# A nanobody against a Magasanikbacteria RNA-binding protein

The target is an RNA-binding protein from Candidatus Magasanikbacteria, or possibly one domain of it.

Target sequence: MPLSFLGDTLKNRIAAQTPLKKQLQASRIVECAKELLLEMFGKEQERNIAALFLKNRTLTISCANSAVAQEVRLRQQEIVNGVNAKIGKNEVDRIRYLL

Starting nanobody, numbered sequentially rather than by an antibody scheme: QVQLVESGGGLVQAGGSLRLSCAASGNIHRIIAAGWYRQTPGSQRELVATIALESSGGAGNTNYVDSVKGRFTISGDNAKNTVYLQMSSLKPEDTAVYYCNLFVRPSPTGRVKSYWGQGTQVTVSS

Here is the predicted structure of the unmutated complex.
């Protein structure tokens, strides 16, 4: 069995697994962020703050109004650190908020 | 109010071991997560290890940067409100100020906040 054939087979298996693995990781990260936001901002803010998705190491958070968005901005580093700690990986660099 | 006391740093020869501790006092119901970070002069503080303590705990809830995997172990004990970093096989490049960051629930219904320690120096001589 030629060495190039074995290398190609492994490469193809890795490529097929990568998109699914990234989807699962991003979903887990968003779940951890939802839990953290509930813990940090309280149950009464549940309708006003929602983690939406992770893209390009940026966690997008929906904010119901400018007051909520300002609070998220002021605690941005705390949110980043808490999500990374809860998932056990350094996957989030920054927060983006949407009104 | 929560106060953190870091300890266990110092001077050690390459290949040696140290155990860092980060003990929290004050209004603490539970530590839900924690991280150890390190910083050298002129650089940003970098993540070293993390632990999630709110779930059952154990090895599956920890993570490490590649440069310390197999050498460092993070652990936590909510009964003592303390998080640890066991450092083994220390290298000169591990020389830094080490900081703990704890996420604390202050009461059963209280909102989580995070706290930083003051830092403890680790110096690894060749």
């Amino acid at each position: 069995m030629p060495l190039s054939f074995l290398g190609d087979t492994l490469k193809n298996r890795i490529a097929a697994q990568t998109p699914l693995k990234k989807q699962l990781q991003a979903s887990r990260i968003v779940e951890c962020a939802k839990e953290l936001l509930l813990e940090m901002f309280g149950k009464e803010q549940e309708r006003n703050i929602a983690a939406l998705f992770l893209k390009n190491r940026t966690l997008t958070i929906s904010c119901a109004n400018s007051a909520v968005a300002q609070e998220v901005r002021l605690r941005q580093q705390e949110i980043v650190n808490g999500v990374n700690a809860k998932i056990g990986k350094n996957e989030v660099d920054r927060i983006r908020y949407l009104l | 109010q929560v106060q953190l006391v870091e300890s266990g740093g110092g001077l050690v020869q390459a290949g040696g071991s140290l155990r860092l501790s980060c003990a929290a006092s004050g209004n603490i119901h539970r530590i839900i997560a924690a991280g150890w970070y390190r910083q050298t002069p002129g650089s940003q503080r970098e993540l070293v290890a993390t632990i999630a303590l709110e779930s059952s705990g154990g090895a599956g809830n920890t993570n490490y940067v590649d440069s310390v995997k197999g050498r460092f172990t993070i652990s936590g004990d909510n009964a003592k409100n303390t998080v640890y970093l066991q450092m083994s096989s220390l290298k000169p490049e591990d020389t830094a100020v080490y900081y703990c960051n704890l996420f604390v629930r202050p009461s059963p219904t209280g909102r989580v906040k995070s706290y930083w320690g003051q830092g403890t120096q680790v110096t690894v001589s060749s």

All structures and outcomes here are computed predictions, not laboratory measurements.

## The CDR loops against the target's helices

Would you expect I51Q+F103L+S114A to destabilise the complex? Yes, it is predicted to be far less stable than the starting one. In the binder's CDR3, F103 originally rests against target E78, N81 and G82, while S114 hydrogen-bonds to E78 through its backbone. CDR2's I51 only grazes target A85. The mutant cannot be placed reliably, so poorer coverage around E78 is just one possible cause.

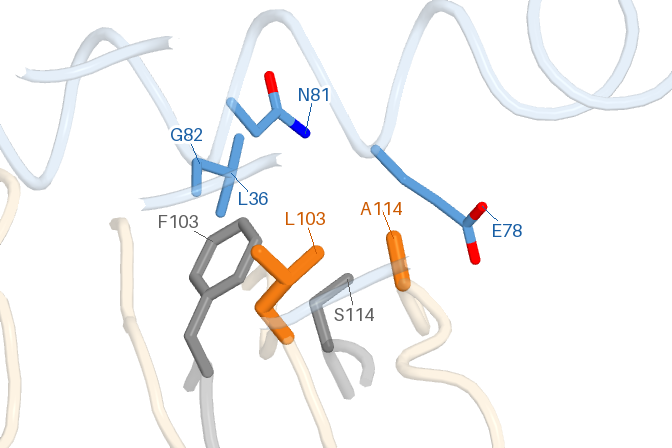
F103L and S114A near target E78, N81 and G82, with old side chains gray, new ones orange and target residues blue. Dashes in these pictures mark polar contacts in a single prediction; the text follows the consensus of the predictions, so the two can differ.

Does A34F+F103Y+R111M bind more tightly than the running best, still the starting design? No, predicted binding is far weaker, with no dependable placement. CDR3's R111 had a salt bridge to target E44 and a hydrogen bond to the target F41 backbone, neither of which methionine's side chain can supply. Extra bulk at binder position 34, near target A85, or the new hydroxyl at 103 could also hurt.

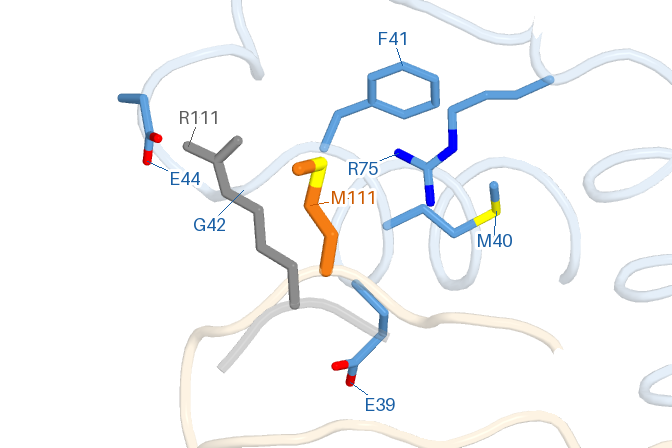
R111M overlaid on the earlier pose, near target M40, F41 and E44.

Does I51F+A52V+R105N strengthen the binder's hold? No, the modelled hold is much weaker, and the binding geometry uncertain. Asparagine lacks the charge that paired CDR3's R105 with target E39. Both CDR2 changes add bulk, where I51 brushed target A85 and A52 met target K86, so crowding is plausible too.

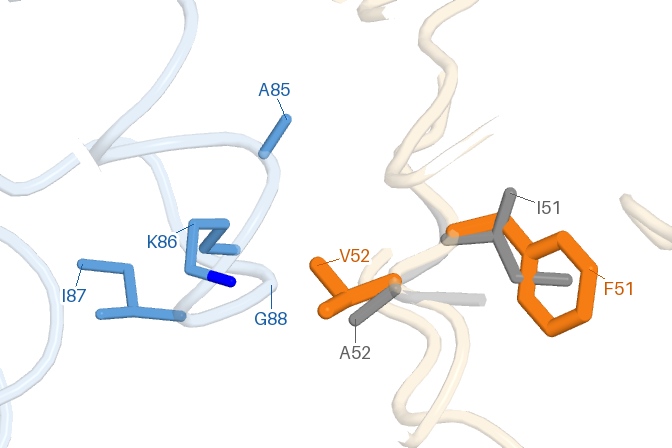
A52V and I51F overlaid on the earlier pose, beside target A85 and K86.

Is A33P+R105P likely to destabilise the complex? Yes, predicted stability falls. CDR1's A33 only skimmed target A85 and K86, and proline sits more firmly against K86. However, binder position 105 loses its salt bridge to target E39, and framework L47 leaves target N90. These losses, or proline's constraint on the backbone, may outweigh the gain.

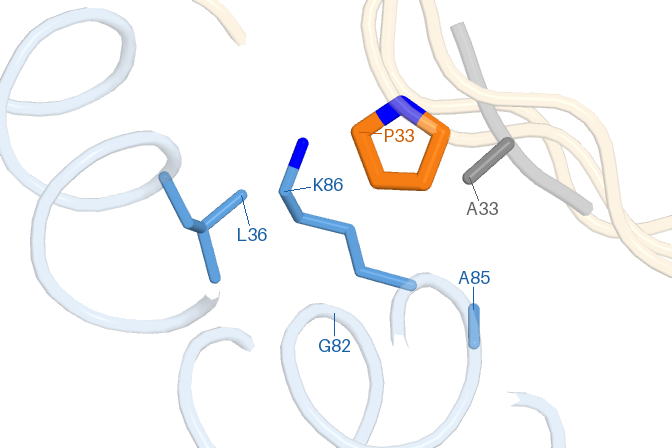
A33P beside target G82, A85 and K86.

Does N101S+S114A bind more tightly than the running best? No, it is expected to bind far less tightly. Binder N101 was just within reach of target N81, and S114 lay against target E78; the mutant has no trustworthy pose. Trimming polar groups beside this polar stretch may be costly, though neither change is tested alone.

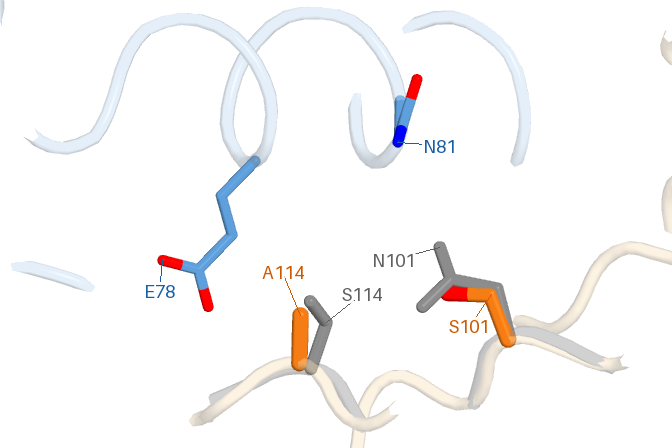
S114A and N101S overlaid on the earlier pose, by target E78 and N81.

Does A33L+R111P strengthen the hold on the target? Yes, predicted binding improves greatly, and this mutant becomes the running best. Binder L33 settles against target G82, A85 and K86, where alanine hardly reached. Small glycine and alanine residues leave room on a helix for a hydrophobic partner, which probably explains the gain. It comes even though P111 gives up arginine's salt bridge and hydrogen bond, and framework contacts with target K89 and N90 disappear.

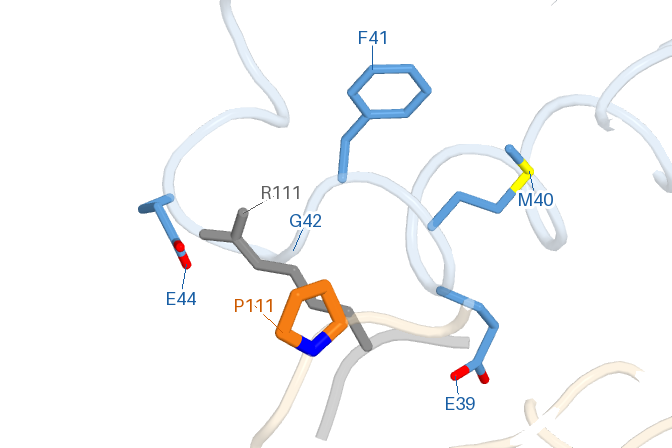
R111P near target E39, M40, F41 and E44.

## CDR2 and the edge of the site

Would you expect G58Y+R105K to destabilise the new complex? No, stability likely stays about the same, and neither change is kept. Binder Y58 reaches target E31 and C32, where glycine had no lasting contact, while K105 fails to hold the bridge to target E39 despite its charge. The effects may cancel, or both may be small.

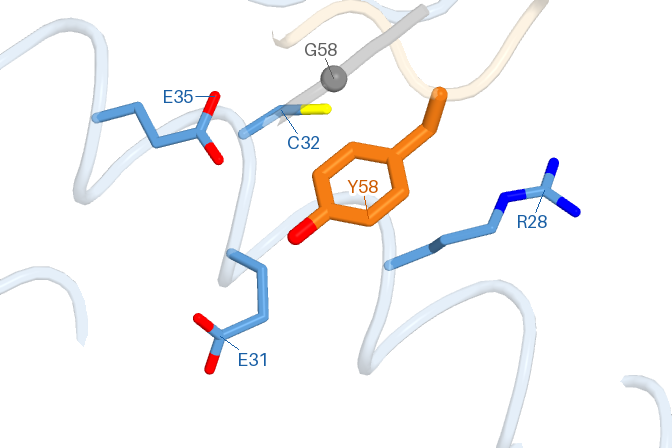
G58Y near target E31 and C32, with the old binder overlaid on the new pose.

## CDR1 and CDR3 across the helical face

Does L33T+P111T bind more tightly than the running best? No, computed binding is far weaker. Binder T111 meets target M40 more closely than proline did, but T33 loses target G82 and only brushes A85 and K86. Threonine is probably too short and polar to replace leucine there.

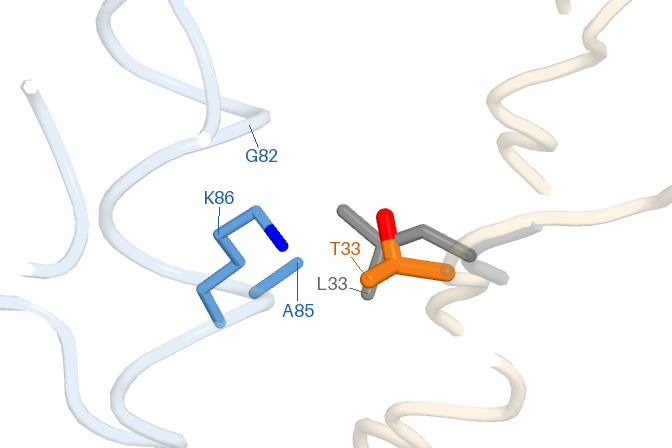
L33T facing target G82, A85 and K86.

Does F103Y+V112Y strengthen the binder's grip? No, predicted binding drops sharply, and no reliable pose emerges. Binder F103 had been lying against target L36, E78 and G82, and V112's backbone hydrogen-bonded to target E39 and R75. A hydroxyl may be hard to bury at 103, and a large ring at 112 could disturb that close backbone pairing.

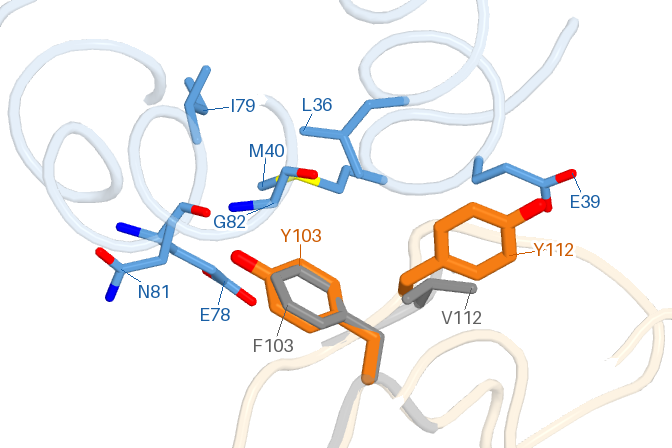
F103Y and V112Y overlaid on the earlier pose, among target L36, E39, E78 and G82.

Should F103W+V112S destabilise the complex? Yes, modelled stability falls a long way. The binder shifts: W103 contacts target M40 and E78, leaving L36 and G82, while S112 pairs with the backbones of target E39 and M40. New contacts appear, including a salt bridge from binder R30 to E39, but L33 comes off target A85 and K86. The larger ring may be prying the binder out of position.

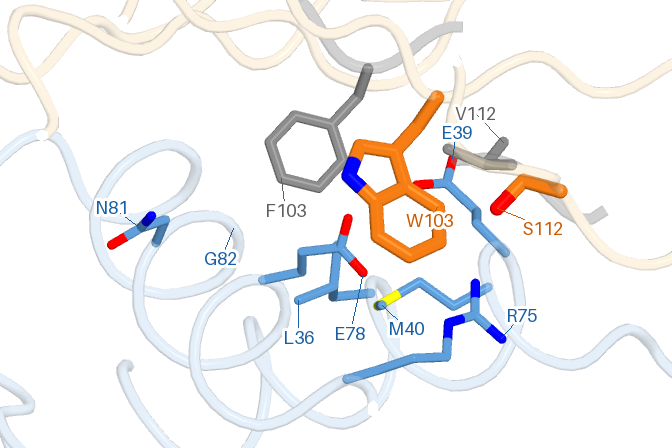
F103W and V112S among target L36, E39, M40 and E78.

Does S56K+P111W bind more tightly than the running best? No, it is predicted to bind about as tightly, and is not carried forward. Binder position 56 makes no persistent contact before or after. P111 skimmed target E39 and M40, whereas W111 leans on target F41, an aromatic contact that apparently adds little.

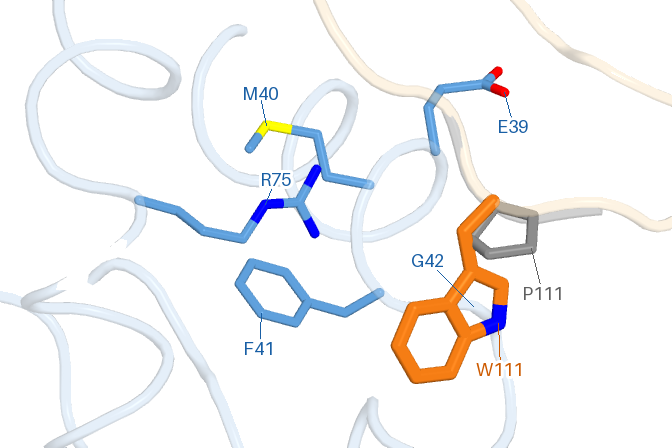
P111W beside target E39, M40 and F41.

Does H29Y+P111R+K113S strengthen the hold? Yes, predicted binding improves, and all three changes join L33 in the running best. Where proline made only glancing contact, the restored R111 lies along target M40 and F41, hydrogen-bonds to the F41 backbone and forms salt bridges with target E44 and E71. Its long chain and charged tip suit this mixed hydrophobic and acidic patch. Arginine is the likeliest contributor, though it is not isolated: binder position 29 stays out of contact, and 113 still only grazes target R75 and E78.

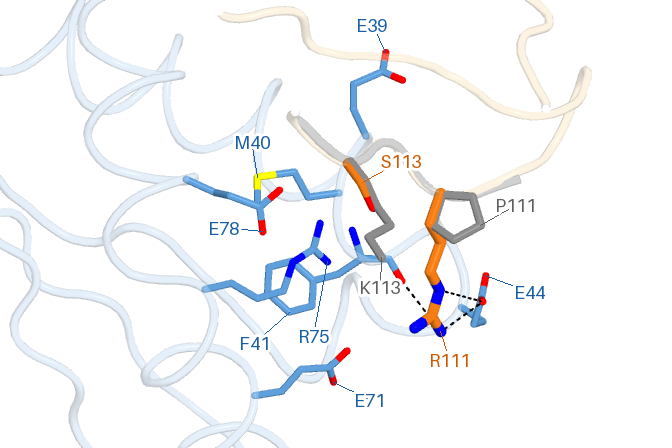
P111R and K113S with target F41, E44, E71, R75 and E78.

## The binder around target E39, E78 and G82

Would you expect F103Y+G110A+S114W to destabilise this complex? Yes, it is likely much less stable. Binder Y103 keeps target L36 but loses E78 and G82. W114 now covers those two, without serine's hydrogen bonds to E78, and A110 loses glycine's faint contact with target E39. Bulk appears to be a poor substitute for hydrogen bonding at E78.

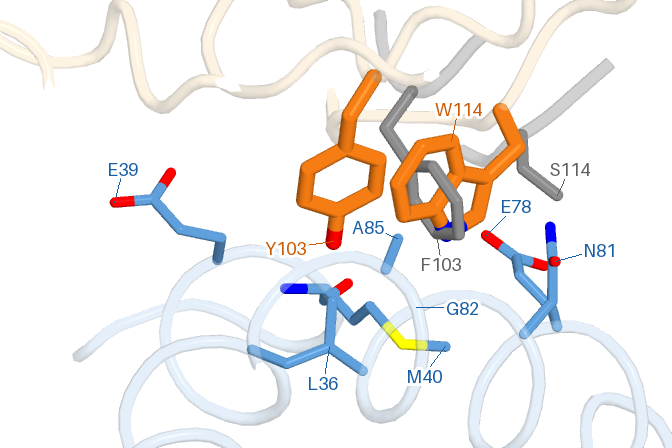
F103Y and S114W near target L36, E78 and G82.

Does L33A+G57S bind more tightly than the running best? No, far less tightly in the prediction. Binder A33 loses target G82 and scarcely reaches A85 and K86, while binder T50 loses its hydrogen bond to the A85 backbone. Previously out of contact, position 57 now brushes target R28, C32 and K86, and binder E54 and S56 gain hydrogen bonds. These evidently fail to compensate, supporting the case for leucine.

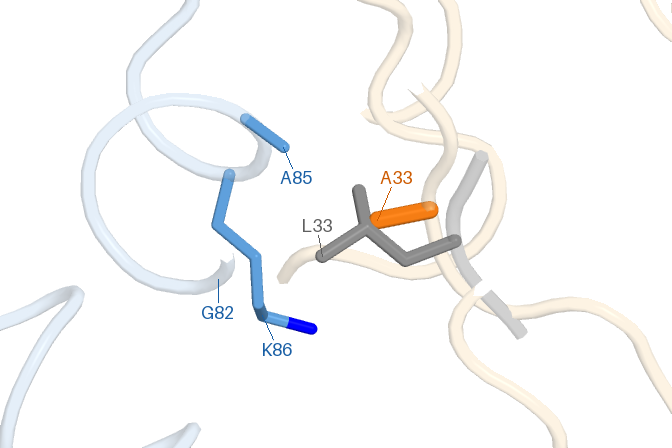
L33A opposite target G82, A85 and K86.

Does L33P+F103A strengthen the binder's hold? No, computed binding is much weaker. Binder A103 retains only slight contact with target M40 and E78. The pose moves, taking P33 toward those same residues and away from target A85 and K86, and binder R105 loses its salt bridge. Shrinking both hydrophobic side chains probably removes what seats the binder.

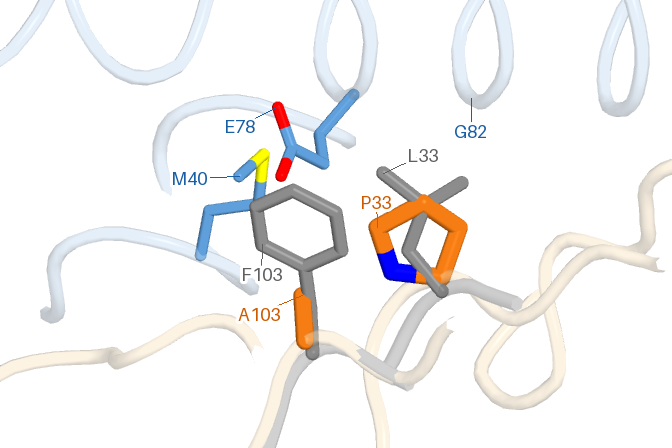
L33P and F103A by target M40, E78 and G82, with the old binder overlaid on the new pose.

Is R111P+V112A likely to destabilise the complex? Yes, the predicted loss is large. Binder P111 touches target F41 but lacks the salt bridges, while A112 keeps the backbone bond to target E39 and loses the one to R75. The binder slides, pulling L33 off target A85 and K86. Since an earlier running best accommodated P111, the smaller side chain at 112 may share the blame.

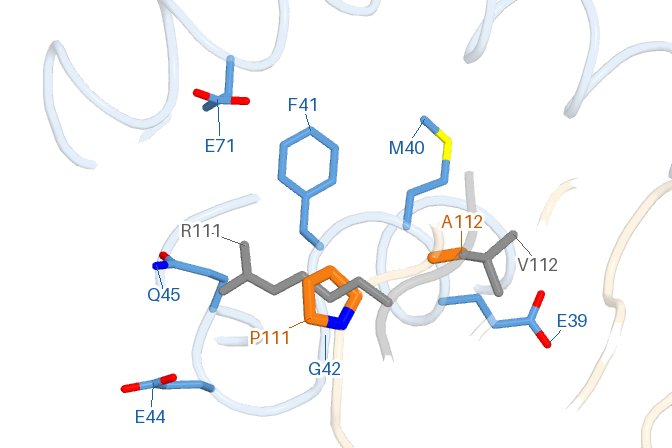
R111P and V112A near target E39, F41, E44 and E71.

## What this target wants from a binder

The best design overall is the start plus H29Y+A33L+K113S. It is predicted to bind far better than the start, with a confidently modelled interface.

Final sequence: QVQLVESGGGLVQAGGSLRLSCAASGNIYRIILAGWYRQTPGSQRELVATIALESSGGAGNTNYVDSVKGRFTISGDNAKNTVYLQMSSLKPEDTAVYYCNLFVRPSPTGRVSSYWGQGTQVTVSS

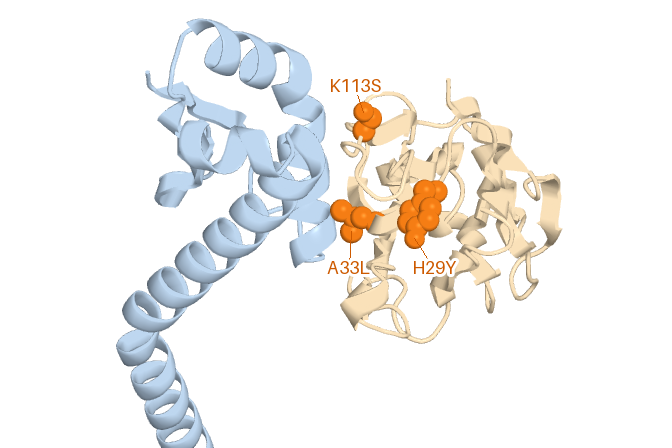
The final complex, with the target pale blue, the binder pale orange and side chains that differ from the start as orange spheres.

The predictions favor two hydrophobic anchors on the binder: leucine at 33 against target G82, A85 and K86, and phenylalanine at 103 against target L36, E78 and G82. Around them, they favor partners for the target's glutamates: R111 for E44 and E71, R105 for E39, and a small hydrogen-bonding serine at 114 for E78. Binder V112 adds backbone bonds to target E39 and R75.

They disfavor shorter residues at 33, replacements for F103, V112 or S114, and trading central contacts for peripheral ones. Every mutant combines changes, so these preferences for individual positions remain inferences.